# Substitutions in a nanobody against the O-methyltransferase MdmC

Target, MdmC: MEPVTAELIERIDACIEALFAPSDPVLARNIADAQAAGLPSFQVSPNQGRLLYLLAKLIGARRVLEIGTLGGYSATWLARALPADGLLVTLELNPRHAEVARRSLERAAITPRLDLRVGPAADSLRDLIRSAVPPFDLVFLDADKSGYVEYLGLVLELVRPGALILADNVIRHGLVIDPSPGDPNDAGAKAYNEAIASDPRLESLILPIVRARVDGLATSMVR

Starting nanobody: EVQLQASGGGFVQPGGSLRLSCAASGSYISNREVGWFRQAPGKEREFVSAIGPSGGGGSYYADSVKGRFTISRDNSKNTVYLQMNSLRAEDTATYYCAPIRYSKSSDGYVYWGQGTQVTVSS

The predicted pose of the binder on its target:
């Protein structure tokens, strides 16, 4: 049996992207503009972006909440899955990142309404709850993992039965098994995984994503 | 991580031409999207052009250079080129090349290198 190596994983990734992630000038420009502005390249891969898109399409999502905008890459994929009268709400802590994302989403000519909120995600989530907004069909957590359990609690007040809650980076290269003492993101991801496993309101799995580093997407359906 | 080095800069008169090269040592870049960027003194770095992977990618240009610049790739030389024609004073900048389409599994930051200076002056 051939062992899994970094070289094999890179070849597998390249093969998959060659087949299913054709050139897309809008998405390429999004990444390039973020890089030029000095944003870190923490966006999902093209294959992961397409997964978000397909999941949103499959459930007929009309209202999507994203926590962690960065340069707007995943936001572009999610927006493409929505109808023209749909809504994407995306939350970003860093106002400079938010401004880059806003310009990129405008250049992408996304069709749904965009509500990009700047500030601590928990504050924005509480504001949404206070406003009694219609519930979301899909939520994507892709921010500080140390906050994930808190965000989950707030998000559960904002979703409908049958909604999907997706959380990226929940395996952390295996560090969720034995979290690093100095990295609250490892402990936060572990706590999140335990929370979704024990919450009777959720039916959950973790989809491992094997890239240069092993990670995973937690996938929860609201009962 | 793949590190790319830009070269081919120089002094040129307005209306002139230059061809920049972007090469990777030790790494194969044919399956990577590669972008050109520039930074003028006192300005933020900006996107110039990008080319997709071999066999599947198109070419993209910032509005300010469309029609004047052409990006291309030669996989036998593991090199991406930027042909710059009809150069203007506002094209004066340090030019950089870098891979695009980083995954989350990287350290997150682009290594820009020293770049190559293009100066358009009469």
């Amino acid at each position: 049996m051939e062992p899994v190596t970094a070289e094999l994983i890179e070849r597998i990734d390249a093969c998959i992207e060659a087949l299913f992630a054709p050139s897309d000038p809008v998405l390429a420009r999004n990444i390039a503009d973020a890089q030029a502005a000095g944003l870190p390249s923490f966006q999902v891969s093209p294959n992961q972006g397409r997964l978000l898109y397909l999941l949103a399409k499959l459930i007929g999502a009309r209202r999507v909440l994203e926590i962690g905008t960065l340069g707007g890459y995943s936001a572009t994929w999610l927006a493409r899955a929505l109808p023209a009268d749909g809504l994407l709400v995306t939350l970003e802590l860093n106002p400079r990142h938010a401004e880059v994302a806003r310009r990129s989403l405008e250049r992408a000519a996304i069709t749904p309404r965009l509500d990009l909120r700047v500030g601590p995600a928990a504050d924005s989530l509480r504001d949404l709850i206070r406003s009694a907004v219609p519930p979301f069909d899909l939520v994507f957590l892709d921010a500080d993992k140390s906050g994930y359990v808190e965000y989950l609690g707030l998000v559960l007040e904002l979703v409908r039965p049958g909604a999907l809650i997706l959380a990226d980076n929940v395996i952390r290269h295996g560090l969720v098994i034995d979290p690093s003492p100095g990295d609250p993101n490892d402990a936060g991801a572990k706590a999140y995984n335990e929370a979704i496993a024990s919450d009777p309101r959720l039916e959950s799995l973790i989809l491992p994503i094997v890239r240069a580093r092993v990670d995973g997407l937690a996938t929860s359906m609201v009962r | 991580e793949v590190q790319l080095q830009a070269s081919g800069g120089g002094f040129v008169q307005p209306g002139g031409s230059l061809r920049l090269s972007c090469a990777a040592s030790g790494s194969y870049i044919s399956n990577r999207e590669v972008g050109w960027f520039r930074q003028a003194p006192g300005k933020e770095r900006e996107f110039v052009s990008a080319i997709g992977p071999s066999g599947g990618g198109g070419s993209y240009y910032a509005d300010s250079v469309k029609g004047r610049f052409t990006i291309s790739r030669d996989n036998s030389k593991n090199t991406v080129y930027l042909q710059m024609n009809s150069l203007r004073a506002e094209d004066t900048a340090t030019y950089y090349c870098a891979p695009i389409r980083y995954s989350k599994s990287s350290d997150g930051y682009v290594y820009w290198g020293q770049g190559t200076q293009v100066t358009v002056s009469s």

The site combined a helical stretch of the target, including Ile31, Ala32, Gln35 and Ala36, with a loop running through Pro40, Ser41 and Gln43. The nanobody's framework residues Phe37, Arg45, Phe47, Tyr60 and Trp112 lay against the helical part, while CDR3 met both helix and loop.

All structures and binding effects here were inferred by computation, and none was observed experimentally. Numbering is sequential along each chain, with no antibody scheme. Each round modified the reference, the best design up to that point, and was compared with it.

## Round 1: Lys104Ser + Gly108Ile

In CDR3, Lys104 touched the target's Phe42, Gln43 and Val44, hydrogen-bonded to Asn169 and formed salt bridges with Asp142 and Asp168. Gly108 made a backbone hydrogen bond with target Ser41. The variant ranked lower and could not be placed reliably. Lost charge pairing or a branched residue replacing flexible glycine could have been responsible.

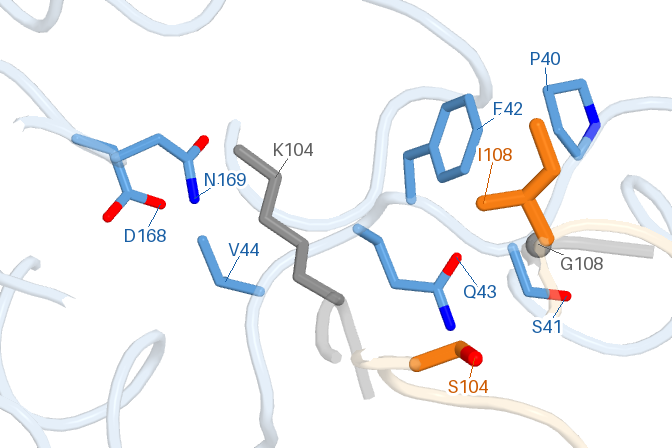
Lys104Ser + Gly108Ile overlaid on the reference pose near target Ser41, Gln43 and Asp168, with old side chains gray, new ones orange and target residues blue. In every panel, a dashed line is a polar contact in that particular model; the discussion ignores those that don't recur across predictions.

## Round 2: Arg101Lys + Gly108Leu

Arg101 in CDR3 grazed target Ile31, Gln35 and Gln43, and Gly108 bonded to Ser41. This pair was expected to reduce affinity. Lys101 gained backbone hydrogen bonds to target Gln35 and Gln43, and Leu108 reached Phe42, but the nanobody's Lys104 lost both salt bridges. The loop may have shifted to accommodate leucine.

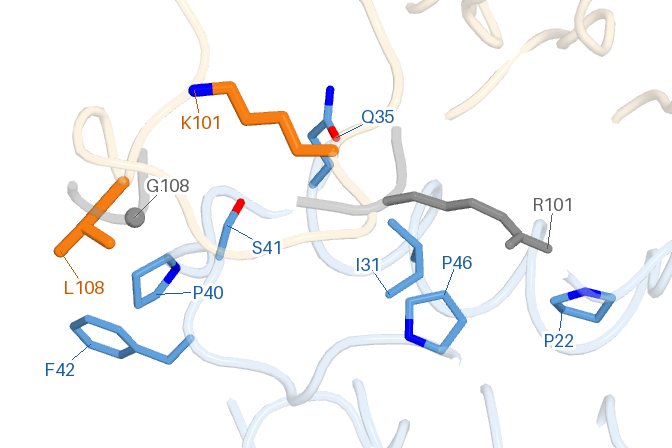
Arg101Lys + Gly108Leu beside target Gln35, Ser41 and Phe42.

## Round 3: Arg101Gly + Ser105Asp

Both CDR3 residues made only light contacts, Arg101 as before and Ser105 with target Arg211 and Ala212. The design ranked far lower, with no dependable pose. Those slight contacts did not explain the drop, though a new negative charge near the target's aspartates might have been unfavorable.

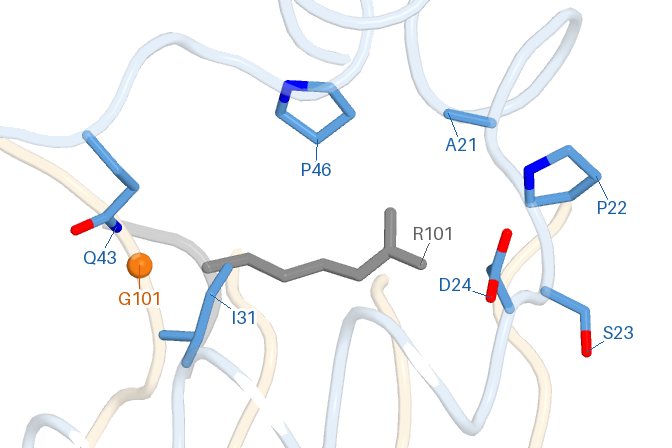
Arg101Gly with target Ile31, Gln43 and Pro46.

## Round 4: Asn31His + Tyr102Phe

Asn31 in CDR1 had no stable contact, and Tyr102 in CDR3 brushed target Gln43. The ranking was essentially unchanged. His31 stayed clear, and Phe102 grazed target Gln35 and Ser41, suggesting that the tyrosine hydroxyl mattered little. The nanobody gained a salt bridge from Arg101 to target Glu17 but lost the one from Lys104 to Asp142.

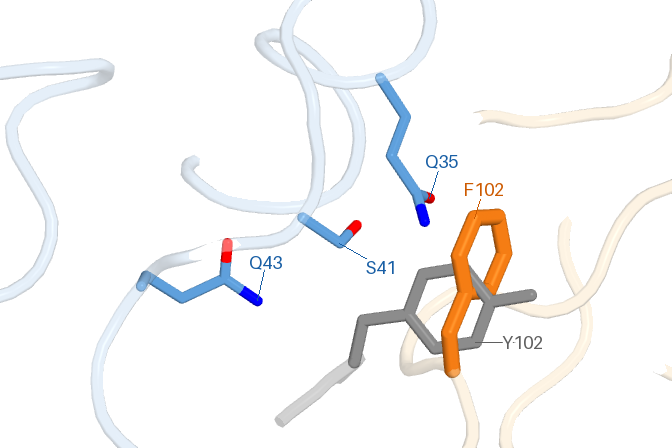
Tyr102Phe near target Gln35, Ser41 and Gln43.

## Round 5: Pro99Gln + Tyr109Val

The backbone of Pro99 hydrogen-bonded to target Gln35, while Tyr109, also in CDR3, rested on Pro40. A large reduction in affinity was expected, and no reliable pose emerged. Removing proline may have loosened the loop, and valine may have been too short to replace the tyrosine ring.

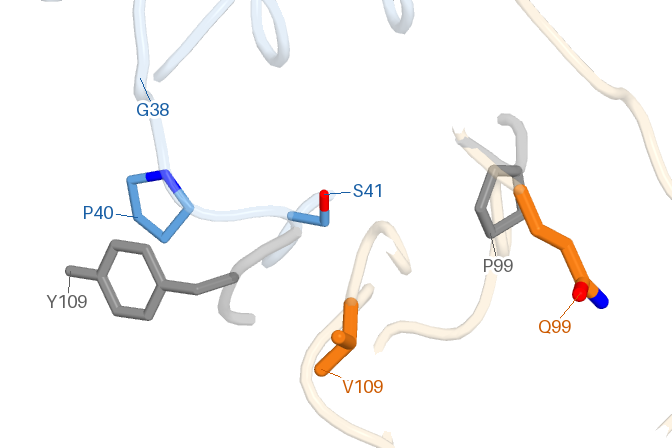
Pro99Gln + Tyr109Val overlaid on the reference pose near target Gly38, Pro40 and Ser41.

## Round 6: Val34Ile + Arg101Gly

Val34 in CDR1 made no lasting contact, and Arg101 only skimmed the target. The combination ranked higher and became the reference. Ile34 remained out of contact, Gly101 made a backbone hydrogen bond to target Gln35, and Tyr109 spread onto Gly38 and Leu39. Lys104 lost its salt bridge to target Asp142, so that pairing was apparently dispensable. Shedding arginine may have let CDR3 settle, and round 3's drop now pointed toward Asp105, although Ile34 could also have mattered.

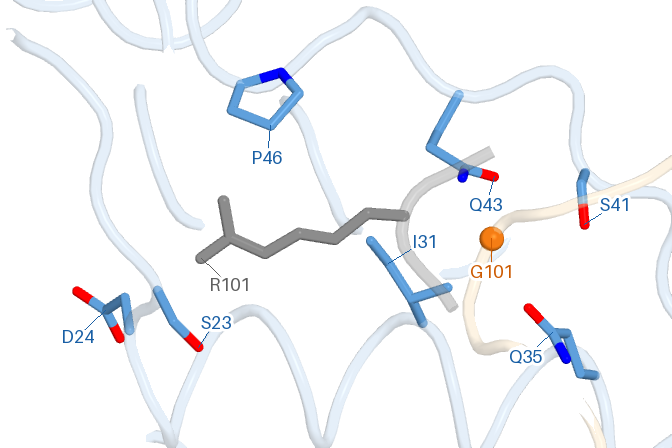
Arg101Gly among target Ile31, Gln35, Ser41 and Gln43.

## Round 7: Gly101Met + Tyr109Val

Gly101 bonded to target Gln35, and Tyr109 covered Gly38, Leu39 and Pro40. Together these substitutions were expected to reduce affinity. Met101 lay against target Gln35 and added a backbone bond to Gln43, and Tyr102 reached Ile31 and Pro46. However, Val109 lost hold of the target, and framework contacts with target Ala32 and Ala36 weakened. These losses probably outweighed the gains.

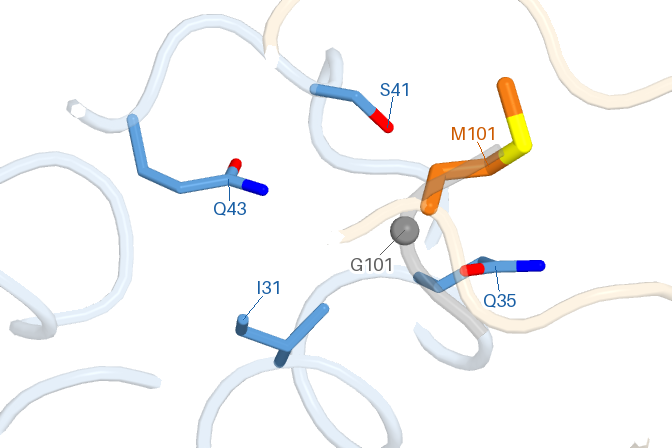
Gly101Met beside target Gln35, Ser41 and Gln43.

## Round 8: Tyr109Arg + Val110Thr

Tyr109 lay across target residues 38 to 40, and its CDR3 neighbor Val110 leaned on Gln35. An enhancement in affinity was expected, and both substitutions were carried forward. Arg109 hydrogen-bonded to the backbone of target Gly38, and Thr110 to Gln35. Arginine offered reach that valine lacked, while threonine kept valine's shape and added a hydroxyl suited to glutamine's amide. Either could have supplied the gain.

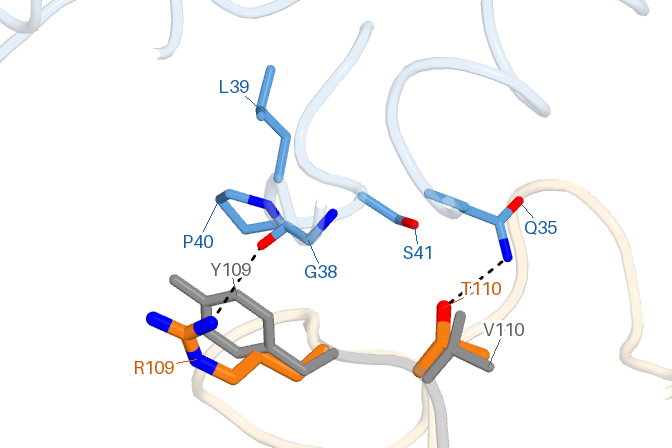
Tyr109Arg + Val110Thr with target Gln35, Gly38 and Pro40.

## Round 9: Ile100Pro + Gly108Phe

Ile100 in CDR3 sat against target Ile31, and Gly108 paired with the Ser41 backbone. This variant ranked much lower and lacked a trustworthy pose. Both substitutions restricted the backbone and could have distorted the loop.

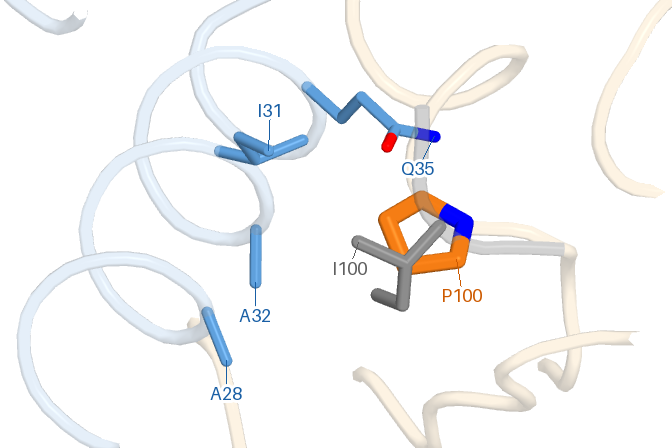
Ile100Pro overlaid on the reference pose near target Ala28, Ile31, Ala32 and Gln35.

## Round 10: Ile100Ser + Tyr102Leu

Ile100 made hydrophobic contact with target Ile31, whereas Tyr102 just reached Gln35. Affinity was expected to fall sharply, and the pose was again uncertain. Small, polar serine probably suited the nonpolar helix face poorly, though losing the aromatic ring may have contributed.

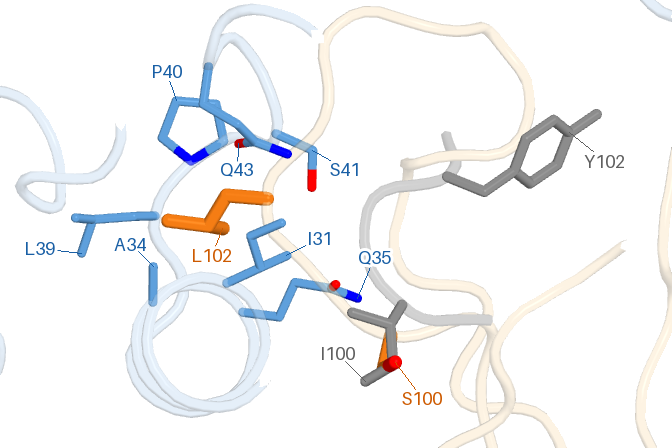
Ile100Ser + Tyr102Leu overlaid on the reference pose near target Ile31, Gln35 and Ser41.

## Round 11: Asn31Leu + Ile100Leu

The nanobody's Asn31 was clear of the target, and Ile100 touched target Ile31. The variant ranked about level with the reference, which was retained. Leu31 reached target Ala14 and Leu100 met Ala28 and Ala32, while Arg45 and Trp112 slipped off Ala36. Position 100 appeared to tolerate another aliphatic side chain of similar size.

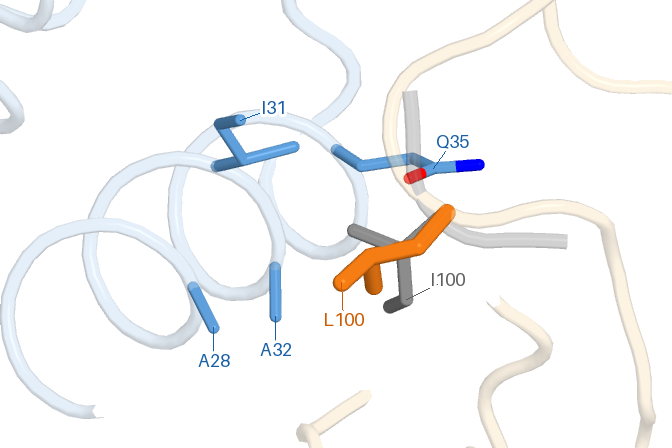
Ile100Leu among target Ala28, Ile31, Ala32 and Gln35.

## Round 12: Gly57Arg + Gly108Gln

Gly57 in CDR2 grazed target Ser23, and Gly108 held its bond to Ser41. The pair ranked far lower. Yet Arg57 met target Pro22 and Ser23, Gln108 kept the backbone bond and reached Phe42, and framework Glu44 formed a salt bridge with target Arg103. The contacts did not account for the result; replacing the glycines may have strained the loops.

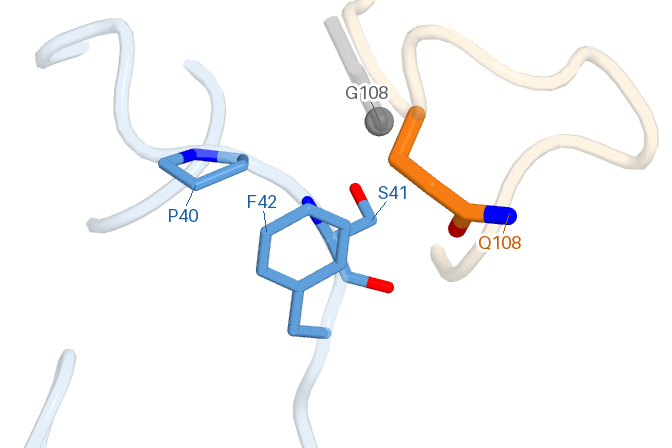
Gly108Gln beside target Pro40, Ser41 and Phe42.

## Round 13: Ile29Ser + Gly101Asn

Ile29 in CDR1 had no persistent contact, and Gly101 offered only its backbone to target Gln35. These substitutions were expected to enhance affinity and formed the new reference. Ser29 stayed out of contact. Asn101 nestled against target Gln35 and Ser41, bonded through its backbone to Gln35 and Gln43, and hydrogen-bonded to Ser41. Tyr102 reached target Ile31 and Pro46, and Tyr60 reached Arg29. Methionine had produced several of these contacts but not the Ser41 bond, so a compact amide plausibly suited this polar spot, although Ser29's share was not separated.

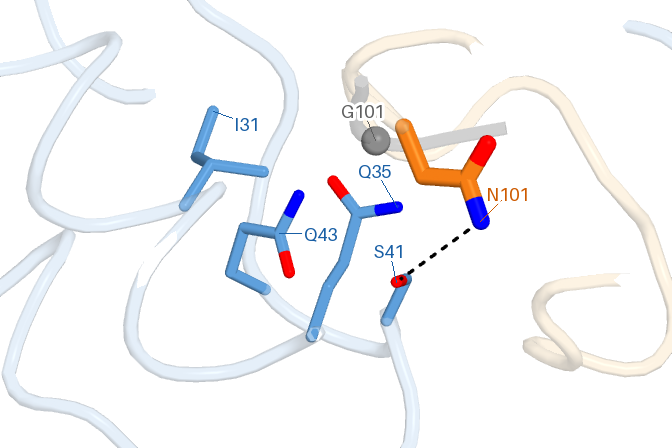
Gly101Asn between target Gln35, Ser41 and Gln43.

## Round 14: Arg32Lys + Ser103Pro

The nanobody's Arg32 in CDR1 made no stable contact, while Ser103 in CDR3 brushed target Ser41 and Arg211. A large loss of affinity was expected. Neither new residue engaged the target, Asn101 lost its bond to target Ser41, and Tyr60 left Arg29. Proline may have bent CDR3 out of position.

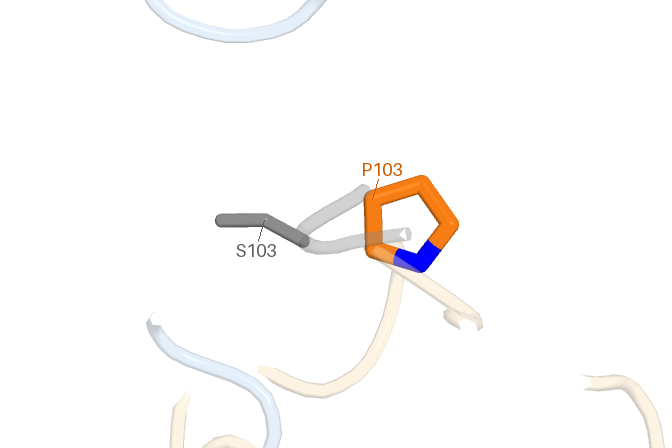
Ser103Pro with the reference overlaid on the new pose and no target residue near enough to draw.

## Round 15: Gly56Val + Ser103Pro

Gly56 in CDR2 was away from the target, and Ser103 touched it only lightly. The design fell far below the reference in rank. Val56 grazed target Ala18 and Pro103 rested on Ser41, which did not explain the drop. Two large declines with different partners cast suspicion on proline's rigid backbone.

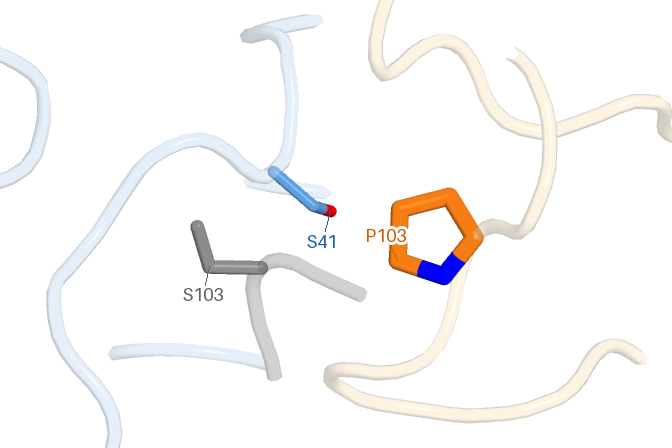
Ser103Pro near target Ser41, with the reference overlaid on the new pose.

## Round 16: Asn101Gly + Tyr102Glu

Asn101 linked target Gln35, Ser41 and Gln43, and Tyr102 lay against Ala28, Ile31 and Pro46. The variant ranked lower. Gly101 kept only the backbone bond to target Gln35, and Glu102 merely skimmed Gln35 and Ser41. Losing both polar bonds and nonpolar packing was the likely cause.

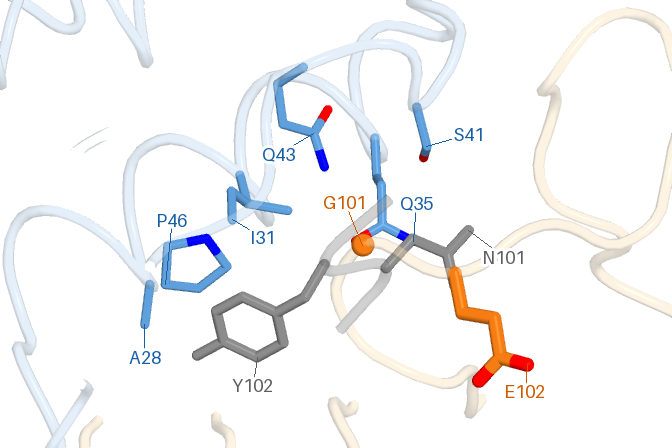
Asn101Gly + Tyr102Glu near target Ile31, Gln35, Ser41 and Pro46.

## The resulting design

The best design, from round 13, carried Ile29Ser + Val34Ile + Arg101Asn + Tyr109Arg + Val110Thr. It ranked far higher than the start, and its interface was predicted with confidence.

Final nanobody: EVQLQASGGGFVQPGGSLRLSCAASGSYSSNREIGWFRQAPGKEREFVSAIGPSGGGGSYYADSVKGRFTISRDNSKNTVYLQMNSLRAEDTATYYCAPINYSKSSDGRTYWGQGTQVTVSS

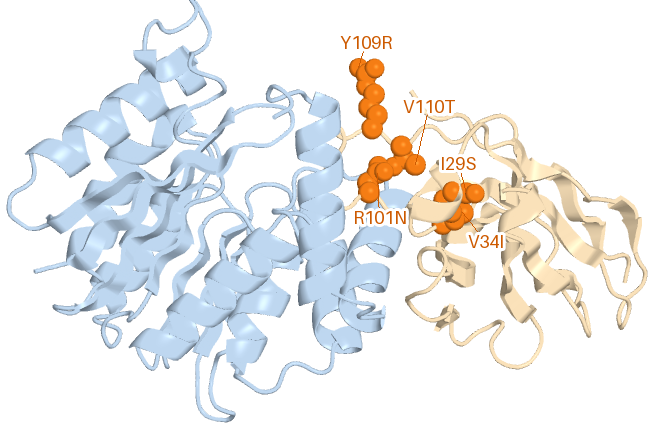
The final complex, with the target pale blue, the nanobody pale orange and substituted side chains as orange spheres.

## What the target wanted from a binder

The predictions favored covering the target helix, from Pro25 to Ala36, with framework Phe37, Arg45, Phe47, Tyr60 and Trp112, supported by isoleucine or leucine at position 100 and an aromatic ring at 102. They also favored hydrogen bonds around target Gln35, Ser41 and Gln43, supplied by Asn101, Thr110 and the backbones of Pro99 and Gly108. Long side chains fared better than valine at 109, although neither Arg109 nor Lys104 was among the final model's main contacts.

Every replacement of Gly108 accompanied a lower rank, as did proline at 100 or 103, serine at 100, glutamine at 99, leucine or glutamate at 102 and aspartate at 105. Because substitutions came in pairs, these were cautions rather than isolated effects. Overall, the predictions favored well-placed polar groups on an undistorted CDR3 over added bulk.